Point mutations in a minibinder against XkdN

Target, XkdN: MSMNENMSEEQILDQLFEAAERLPEENVRIQRLDLLLTLRGLTSSKVDQIRERCTIRKTVKGRTEEKVDTETFNALLISEATVKMNVRGLELSGWGDNRITGRMKLSGGEQAVRRMLLAGELDAVGDKVLELSGFGVEIEDLKN

Starting binder, 77 residues: NVIAELQRELRRLRRRLRRILRERRAVRRALAAATGSSRAARRRRRRDRRRYLQLMADAFFTQIDIDFVLRALARLS

This is the structural model for those sequences.
Amino acid sequence: MSMNENMSEEQILDQLFEAAERLPEENVRIQRLDLLLTLRGLTSSKVDQIRERCTIRKTVKGRTEEKVDTETFNALLISEATVKMNVRGLELSGWGDNRITGRMKLSGGEQAVRRMLLAGELDAVGDKVLELSGFGVEIEDLKN
Amino acid sequence: NVIAELQRELRRLRRRLRRILRERRAVRRALAAATGSSRAARRRRRRDRRRYLQLMADAFFTQIDIDFVLRALARLS
């Protein structure tokens, strides 16, 4: 196989598939906190992991019923989608950064999200995470 | 046959996702328009916020199901 800039069909397809799997990112600013978030879309696999962490199982009359704790789910969603934070020049790895959770004595980034964001801010960030996670794919039905 | 059943399930899931996203936008608009500090107004906002959070989760879960069906169809073709 020539290595001099000619790509095999397999290499071309591999690059296409890798590019198609690259997750979109966007910066969002929380004006009240002067806090810049870098958000990345979530894969189906990651969202499923979050769902399992938030699923409460109860046995009622011998049957197992599952209920998702949606408050925790949405906070985890935002925490997991936040891949970088910046506040006035200080760069943090995300809501679970030890400099946040250790100082606030929290067990995880989702607690920091719930503690620090107002309800409207949490909703707006959640909307962006939904958009970045591919729900614009239904737009493909607009092929007219 | 299995392919036809998966195609029907895919259409069902896509309809469900559209309904979820439409309702989510409506609840978001209601939350943005909500005013007042009365006990009834606060109770309504809490109810709408709970519904909004549930619709957000439902959208993600429905998309996971769609992705699963799409992968199954790809394997059979």

All structures and binding effects described here were computational predictions, and none was measured experimentally.

Mutant 1. Binder leucine 17 to aspartate, leucine 21 to phenylalanine and arginine 28 to lysine were set against the parent sequence, and predicted binding was far inferior. All three lay in the binder's first helix. Leu17 had made no lasting contact, Leu21 had grazed target Leu130, and Arg28 had formed a salt bridge with target Asp127. The mutant could not be placed reliably on the target, so no single cause was identifiable. The parent was kept.

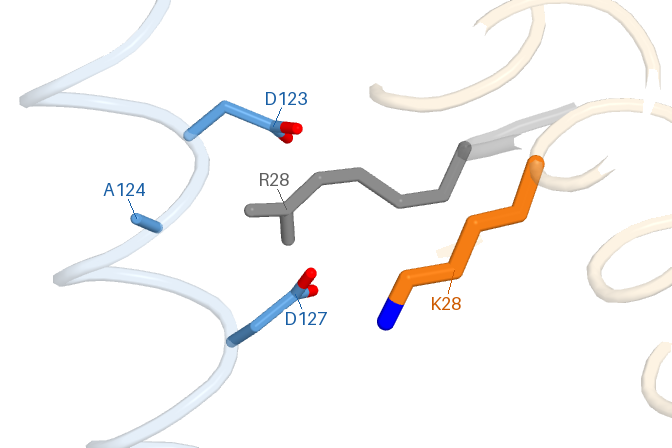
Arginine 28 to lysine near target Asp123, Ala124 and Asp127, with the old side chain gray, the new one orange and target residues blue. Each close-up shows one of several predicted models, with close polar atoms joined by dashes; only those that persist from model to model count as bonds in the text.

Mutant 2. Under arginine 24 to lysine and phenylalanine 61 to tryptophan, predicted affinity fell sharply. Arg24 had paired with target Asp127 and rested against Leu130, while Phe61, in the second helix, had lain against target Arg51, Val68 and Phe73. No dependable complex emerged. Lysine's shorter reach or tryptophan's bulk might have been responsible, and neither was carried forward.

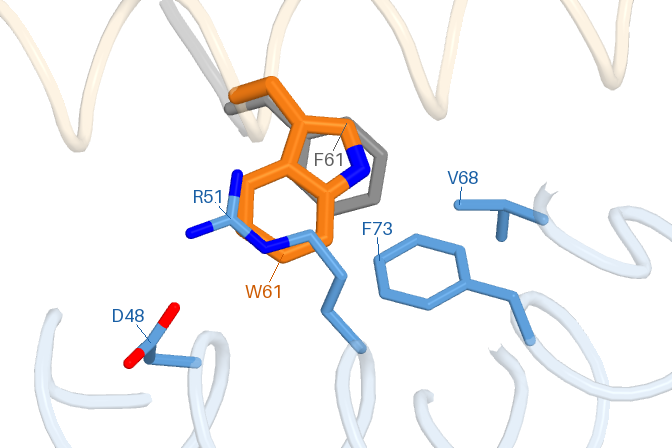
Phenylalanine 61 to tryptophan, laid onto the parent's pose, with target Asp48, Arg51, Val68 and Phe73.

Mutant 3. Following arginine 24 to tyrosine and leucine 53 to glutamine, the binder was predicted to bind more strongly. Tyr24 replaced the salt bridge to target Asp127 with a hydrogen bond and still covered Leu130, a plausible fit for a ring with a polar tip. In the second helix, Leu53 had leaned on target Glu71 and Asn74, whereas Gln53 made a backbone hydrogen bond with Asn74. Binder Leu21, Arg49 and Tyr52 gained packing against target Phe135, Asp123 and Asp127, respectively, while Met56 lost touch with Asp127 and Leu130. The mutations could not be credited separately, and both entered the parent sequence.

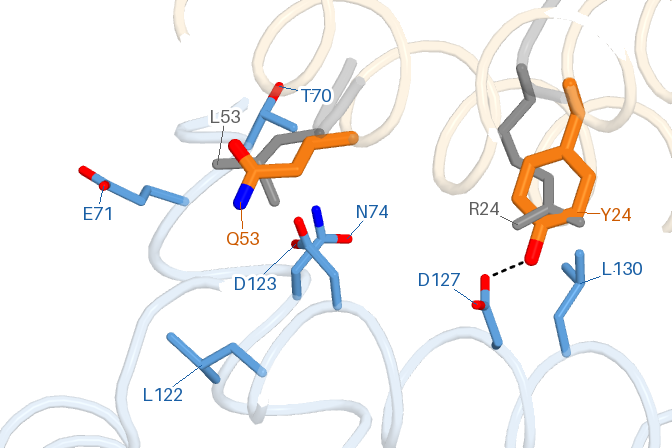
Leucine 53 to glutamine and arginine 24 to tyrosine, with target residues including Glu71, Asn74, Asp127 and Leu130.

Mutant 4. Leucine 21 to lysine, tyrosine 24 to arginine and arginine 49 to glutamine: modelled binding deteriorated severely, and the binder's placement became uncertain. The mutations put a charge where Leu21 had met target Phe135, undid the tyrosine, and neutralized Arg49, which had rested on target Ala119 and formed a salt bridge with Asp123. Any of these could have contributed. The parent was unchanged.

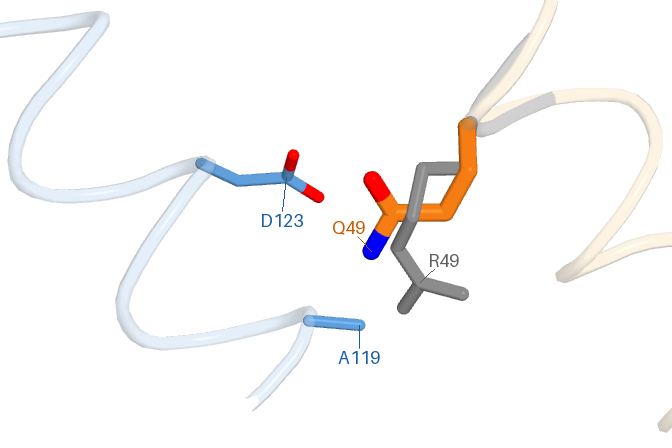
Arginine 49 to glutamine, laid onto the parent's pose, with target Ala119 and Asp123.

Mutant 5. The leucine 21 to methionine and arginine 49 to leucine mutant was compared with the parent, and its predicted binding was much poorer. No trustworthy pose was obtained. Methionine kept a hydrophobic group available for target Phe135, but leucine could not pair with target Asp123. The lost charge was therefore the likelier cause, although it was not isolated. The mutant was dropped.

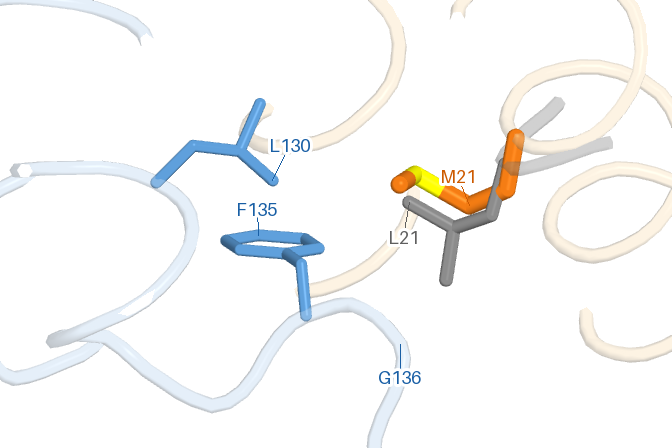
Leucine 21 to methionine, with target Leu130, Phe135 and Gly136.

Mutant 6. With glutamine 54 to tyrosine, computed affinity went down. Gln54, in the second helix, had hydrogen-bonded to target Thr70, whereas the tyrosine only lay against it. This suggested that the threonine was better served by a flexible polar partner than by a ring. Gln54 was retained.

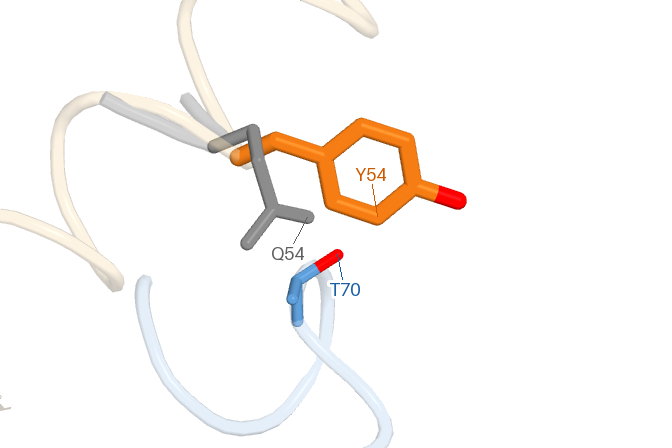
Glutamine 54 to tyrosine, with target Thr70.

Mutant 7. After isoleucine 64 to valine, the binder was expected to bind about as strongly as before. Ile64, in the second helix, had contacted target Val47 and Asp48, and the valine contacted Ser44 and Val47. Binder Arg49 and Tyr52 lost their packing against target Asp123 and Asp127. Either branched hydrophobic residue seemed adequate beside Val47, and the parent stayed.

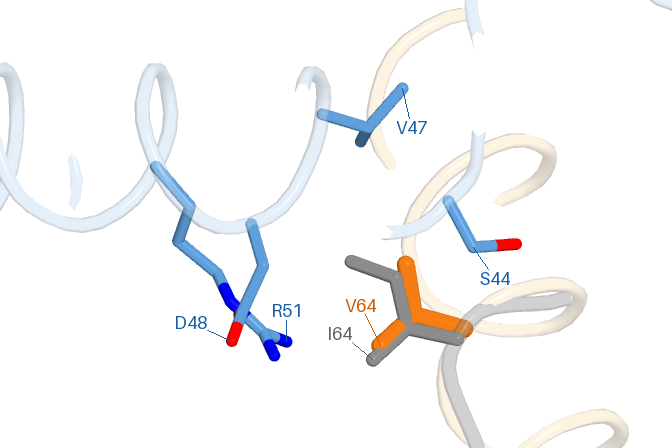
Isoleucine 64 to valine, with target Ser44, Val47, Asp48 and Arg51.

Mutant 8. Arginine 28 to glycine, alanine 57 to phenylalanine and phenylalanine 61 to leucine: predicted binding dropped far below the parent's, with no well-defined complex. Arg28 had lain against target Asp127, Ala57 against Phe73, and Phe61 against Arg51, Val68 and Phe73. Glycine could have weakened the first helix, and a ring at 57 could have crowded Phe73, but the effects were inseparable. None was adopted.

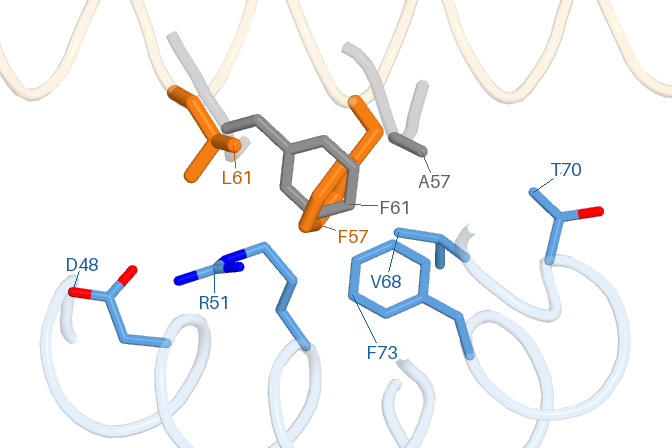
Alanine 57 to phenylalanine and phenylalanine 61 to leucine, with target residues including Arg51, Val68, Thr70 and Phe73.

Mutant 9. The isoleucine 20 to threonine mutant was set against the parent, and modelled binding was essentially indistinguishable. Neither side chain at this first-helix position made a persistent target contact, which probably explained the tolerance. Binder Arg49 and Tyr52 again lost packing against target Asp123 and Asp127. Ile20 was kept.

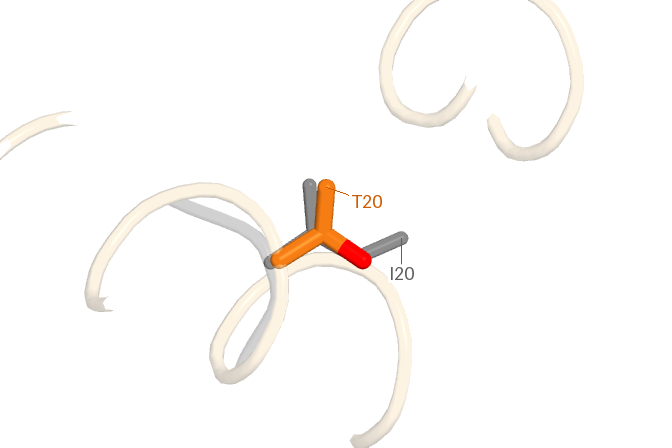
Isoleucine 20 to threonine, with no target residue close enough to be drawn.

Mutant 10. Under arginine 18 to glutamate, predicted affinity held roughly steady. Arg18, in the first helix, had only brushed target Asp141, and the glutamate made no stable contact, so even a charge reversal seemed to matter little here. The same Arg49 and Tyr52 packing disappeared as in mutants 7 and 9, suggesting that it was marginal. The parent was retained.

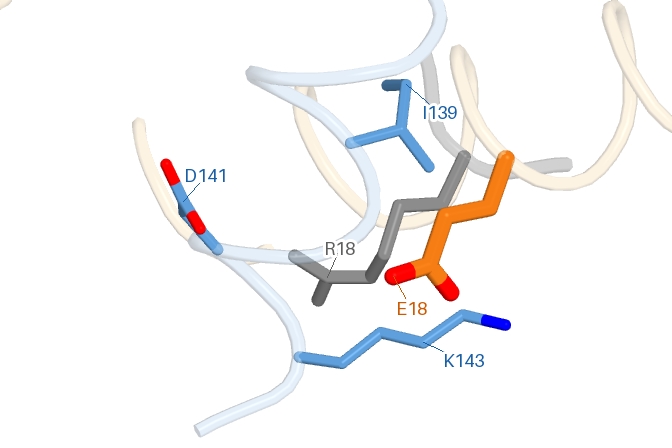
Arginine 18 to glutamate, with target Ile139, Asp141 and Lys143.

Mutant 11. Following arginine 18 to valine, arginine 49 to isoleucine and methionine 56 to histidine, the binder was predicted to bind far more weakly. Its position on the target was unresolved. Since Arg18 had proved replaceable, suspicion fell on the lost bridge from Arg49 to target Asp123, and on the polar ring placed where Met56 had sat against target Gly126. The mutant was discarded.

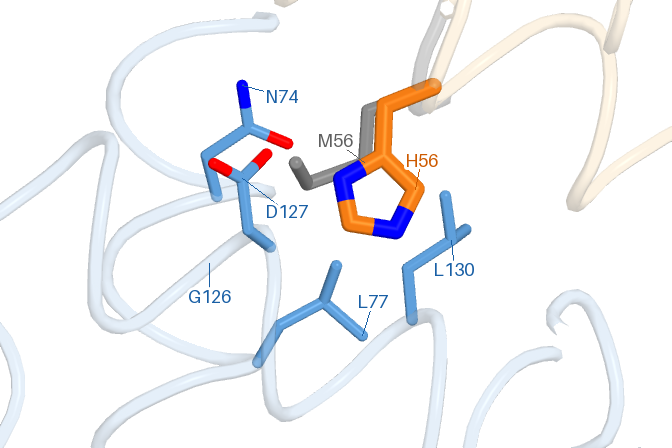
Methionine 56 to histidine, laid onto the parent's pose, with target Asn74, Leu77, Gly126, Asp127 and Leu130.

Mutant 12. Alanine 59 to lysine: computed binding fell steeply on this mutation alone, and no reliable pose remained. Ala59, in the second helix, had sat against Phe135 in a target loop. A long, charged side chain probably could not be accommodated so close to that ring. Alanine was kept.

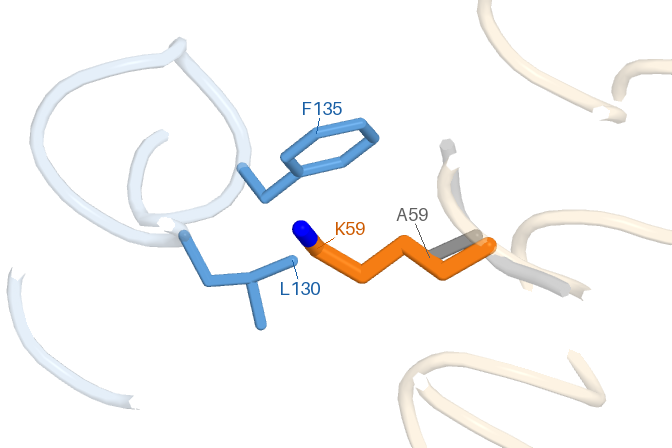
Alanine 59 to lysine, laid onto the parent's pose, with target Leu130 and Phe135.

Mutant 13. Alanine 59 to leucine, phenylalanine 61 to valine and isoleucine 64 to methionine were tested against the parent, and predicted binding was far inferior. The original residues had met target Phe135, the Arg51/Val68/Phe73 patch, and Val47 and Asp48, respectively. The mutant had no credible placement and was dropped. Crowding at 59 would have agreed with mutant 12, but the other mutations could not be cleared.

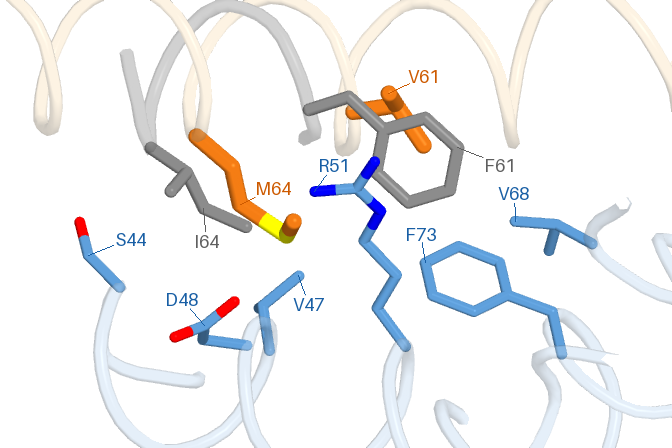
Isoleucine 64 to methionine and phenylalanine 61 to valine, with target residues including Val47, Asp48, Arg51, Val68 and Phe73.

Mutant 14. Under phenylalanine 61 to leucine alone, predicted affinity went up. Leucine touched the same target residues, Arg51, Val68 and Phe73, while binder Met56 gained contact with target Asn74 and Leu130. The smaller side chain may have let the second helix settle more closely while still filling the patch. This also suggested that the loss in mutant 8 had involved its other mutations. Leu61 entered the parent sequence.

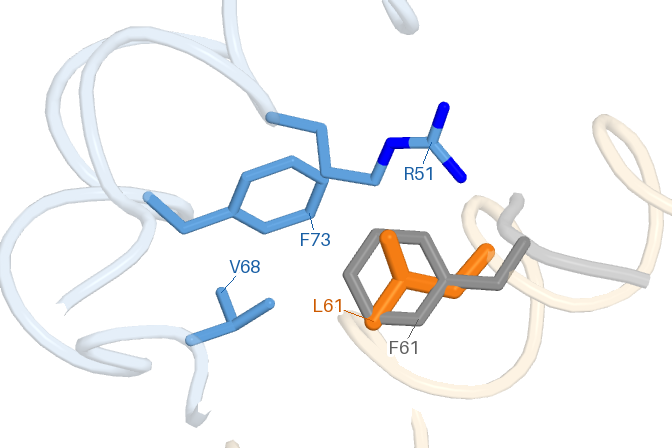
Phenylalanine 61 to leucine, with target Arg51, Val68 and Phe73.

Mutant 15. Following isoleucine 64 to valine, now alongside Leu61, the binder was modelled to bind about as strongly as its parent. Valine kept the contacts with target Val47 and Asp48 but gave up the one isoleucine had made with Arg51. The extra carbon again appeared dispensable, and the parent was unchanged.

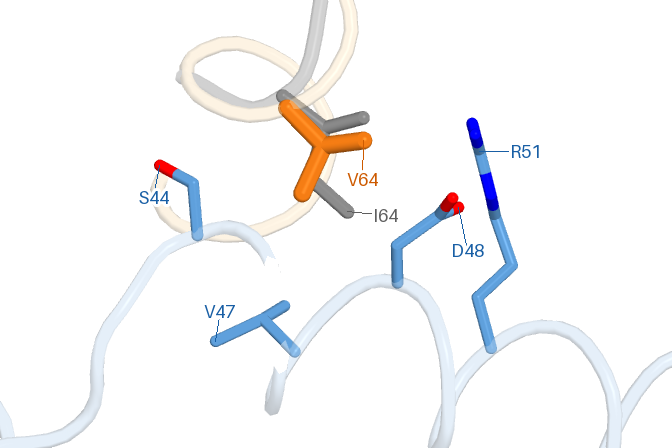
Isoleucine 64 to valine, with target Ser44, Val47, Asp48 and Arg51.

Mutant 16. Methionine 56 to leucine, isoleucine 64 to valine and phenylalanine 68 to lysine: predicted binding improved over the parent. Leu56 kept the contacts with target Gly126 and Leu130 but not Asn74, and Val64 behaved as in mutant 15. Binder Phe68, late in the second helix, had made no lasting contact, whereas Lys68 formed a salt bridge with target Asp48, despite lying near the like-charged Arg51. Because valine alone had been neutral, the gain probably came from the new bridge, the leucine or the combination. All three were carried forward.

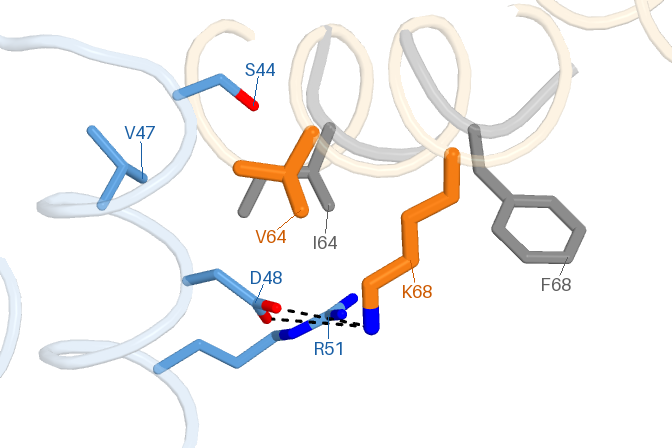
Isoleucine 64 to valine and phenylalanine 68 to lysine, with target Ser44, Val47, Asp48 and Arg51.

Mutant 17. The mutant combining arginine 28 to methionine, arginine 44 to glutamine and leucine 61 to phenylalanine was set against the parent, and predicted binding was inferior. Met28 still touched target Asp127 but could not form arginine's salt bridge, and binder Tyr52 lost its hydrogen bond and packing with that aspartate. Binder position 44 made no steady contact either way. Phe61 met the same residues as leucine but reversed the gain of mutant 14. The mutations at 28 and 61 were both plausible causes, and the parent was kept.

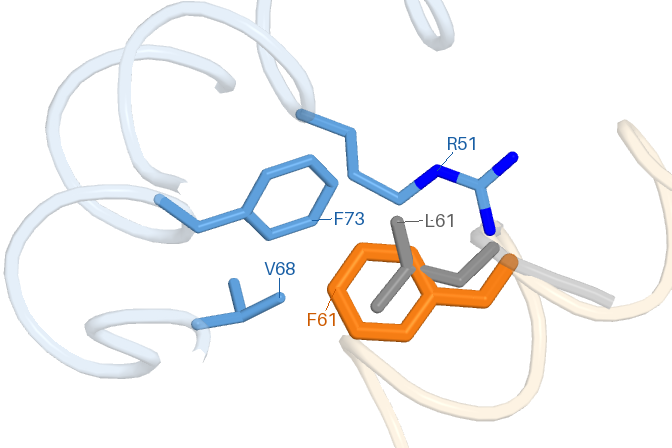
Leucine 61 to phenylalanine, with target Arg51, Val68 and Phe73.

The best design overall was mutant 16, predicted to bind far better than the starting binder, with a confidently modelled interface. It differed from the start by Tyr24, Gln53, Leu56, Leu61, Val64 and Lys68.

Final sequence: NVIAELQRELRRLRRRLRRILREYRAVRRALAAATGSSRAARRRRRRDRRRYQQLLADAFLTQVDIDKVLRALARLS

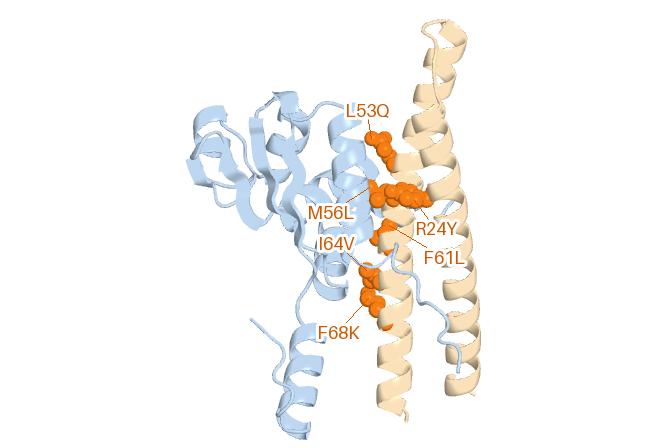
The final complex, with the target pale blue, the binder pale orange and side chains that differ from the start as orange spheres.

The predictions favored a hydrophobic face on the binder's second helix. At its center, Phe60, which was never varied, contacted target Val47, Phe73, Leu77, Val129, Leu130, Ser133 and Phe135. Around it, modest sizes did best: leucine over phenylalanine at 61, valine or isoleucine at 64, leucine or methionine at 56, and alanine at 57 and 59, against target Phe73 and Phe135. From the first helix, Leu17 and Leu21 also covered Phe135.

Around this core, the models favored complementary polar groups. Target Asp123 and Asp127 were met by binder Arg49, Arg28, Tyr24 and Tyr52, and target Asn74 and Thr70 by Gln53 and Gln54. At the other end, binder Asp65, Asp67 and Lys68 engaged target Arg51, Ser44 and Asp48, respectively.

The clearest changes to avoid, each predicted to weaken binding on its own, were lysine at 59 and tyrosine at 54. Every mutant that replaced Arg28 or Arg49, or enlarged Ala57, also fared worse in the predictions, though always in company with other mutations, so keeping those residues was the cautious choice.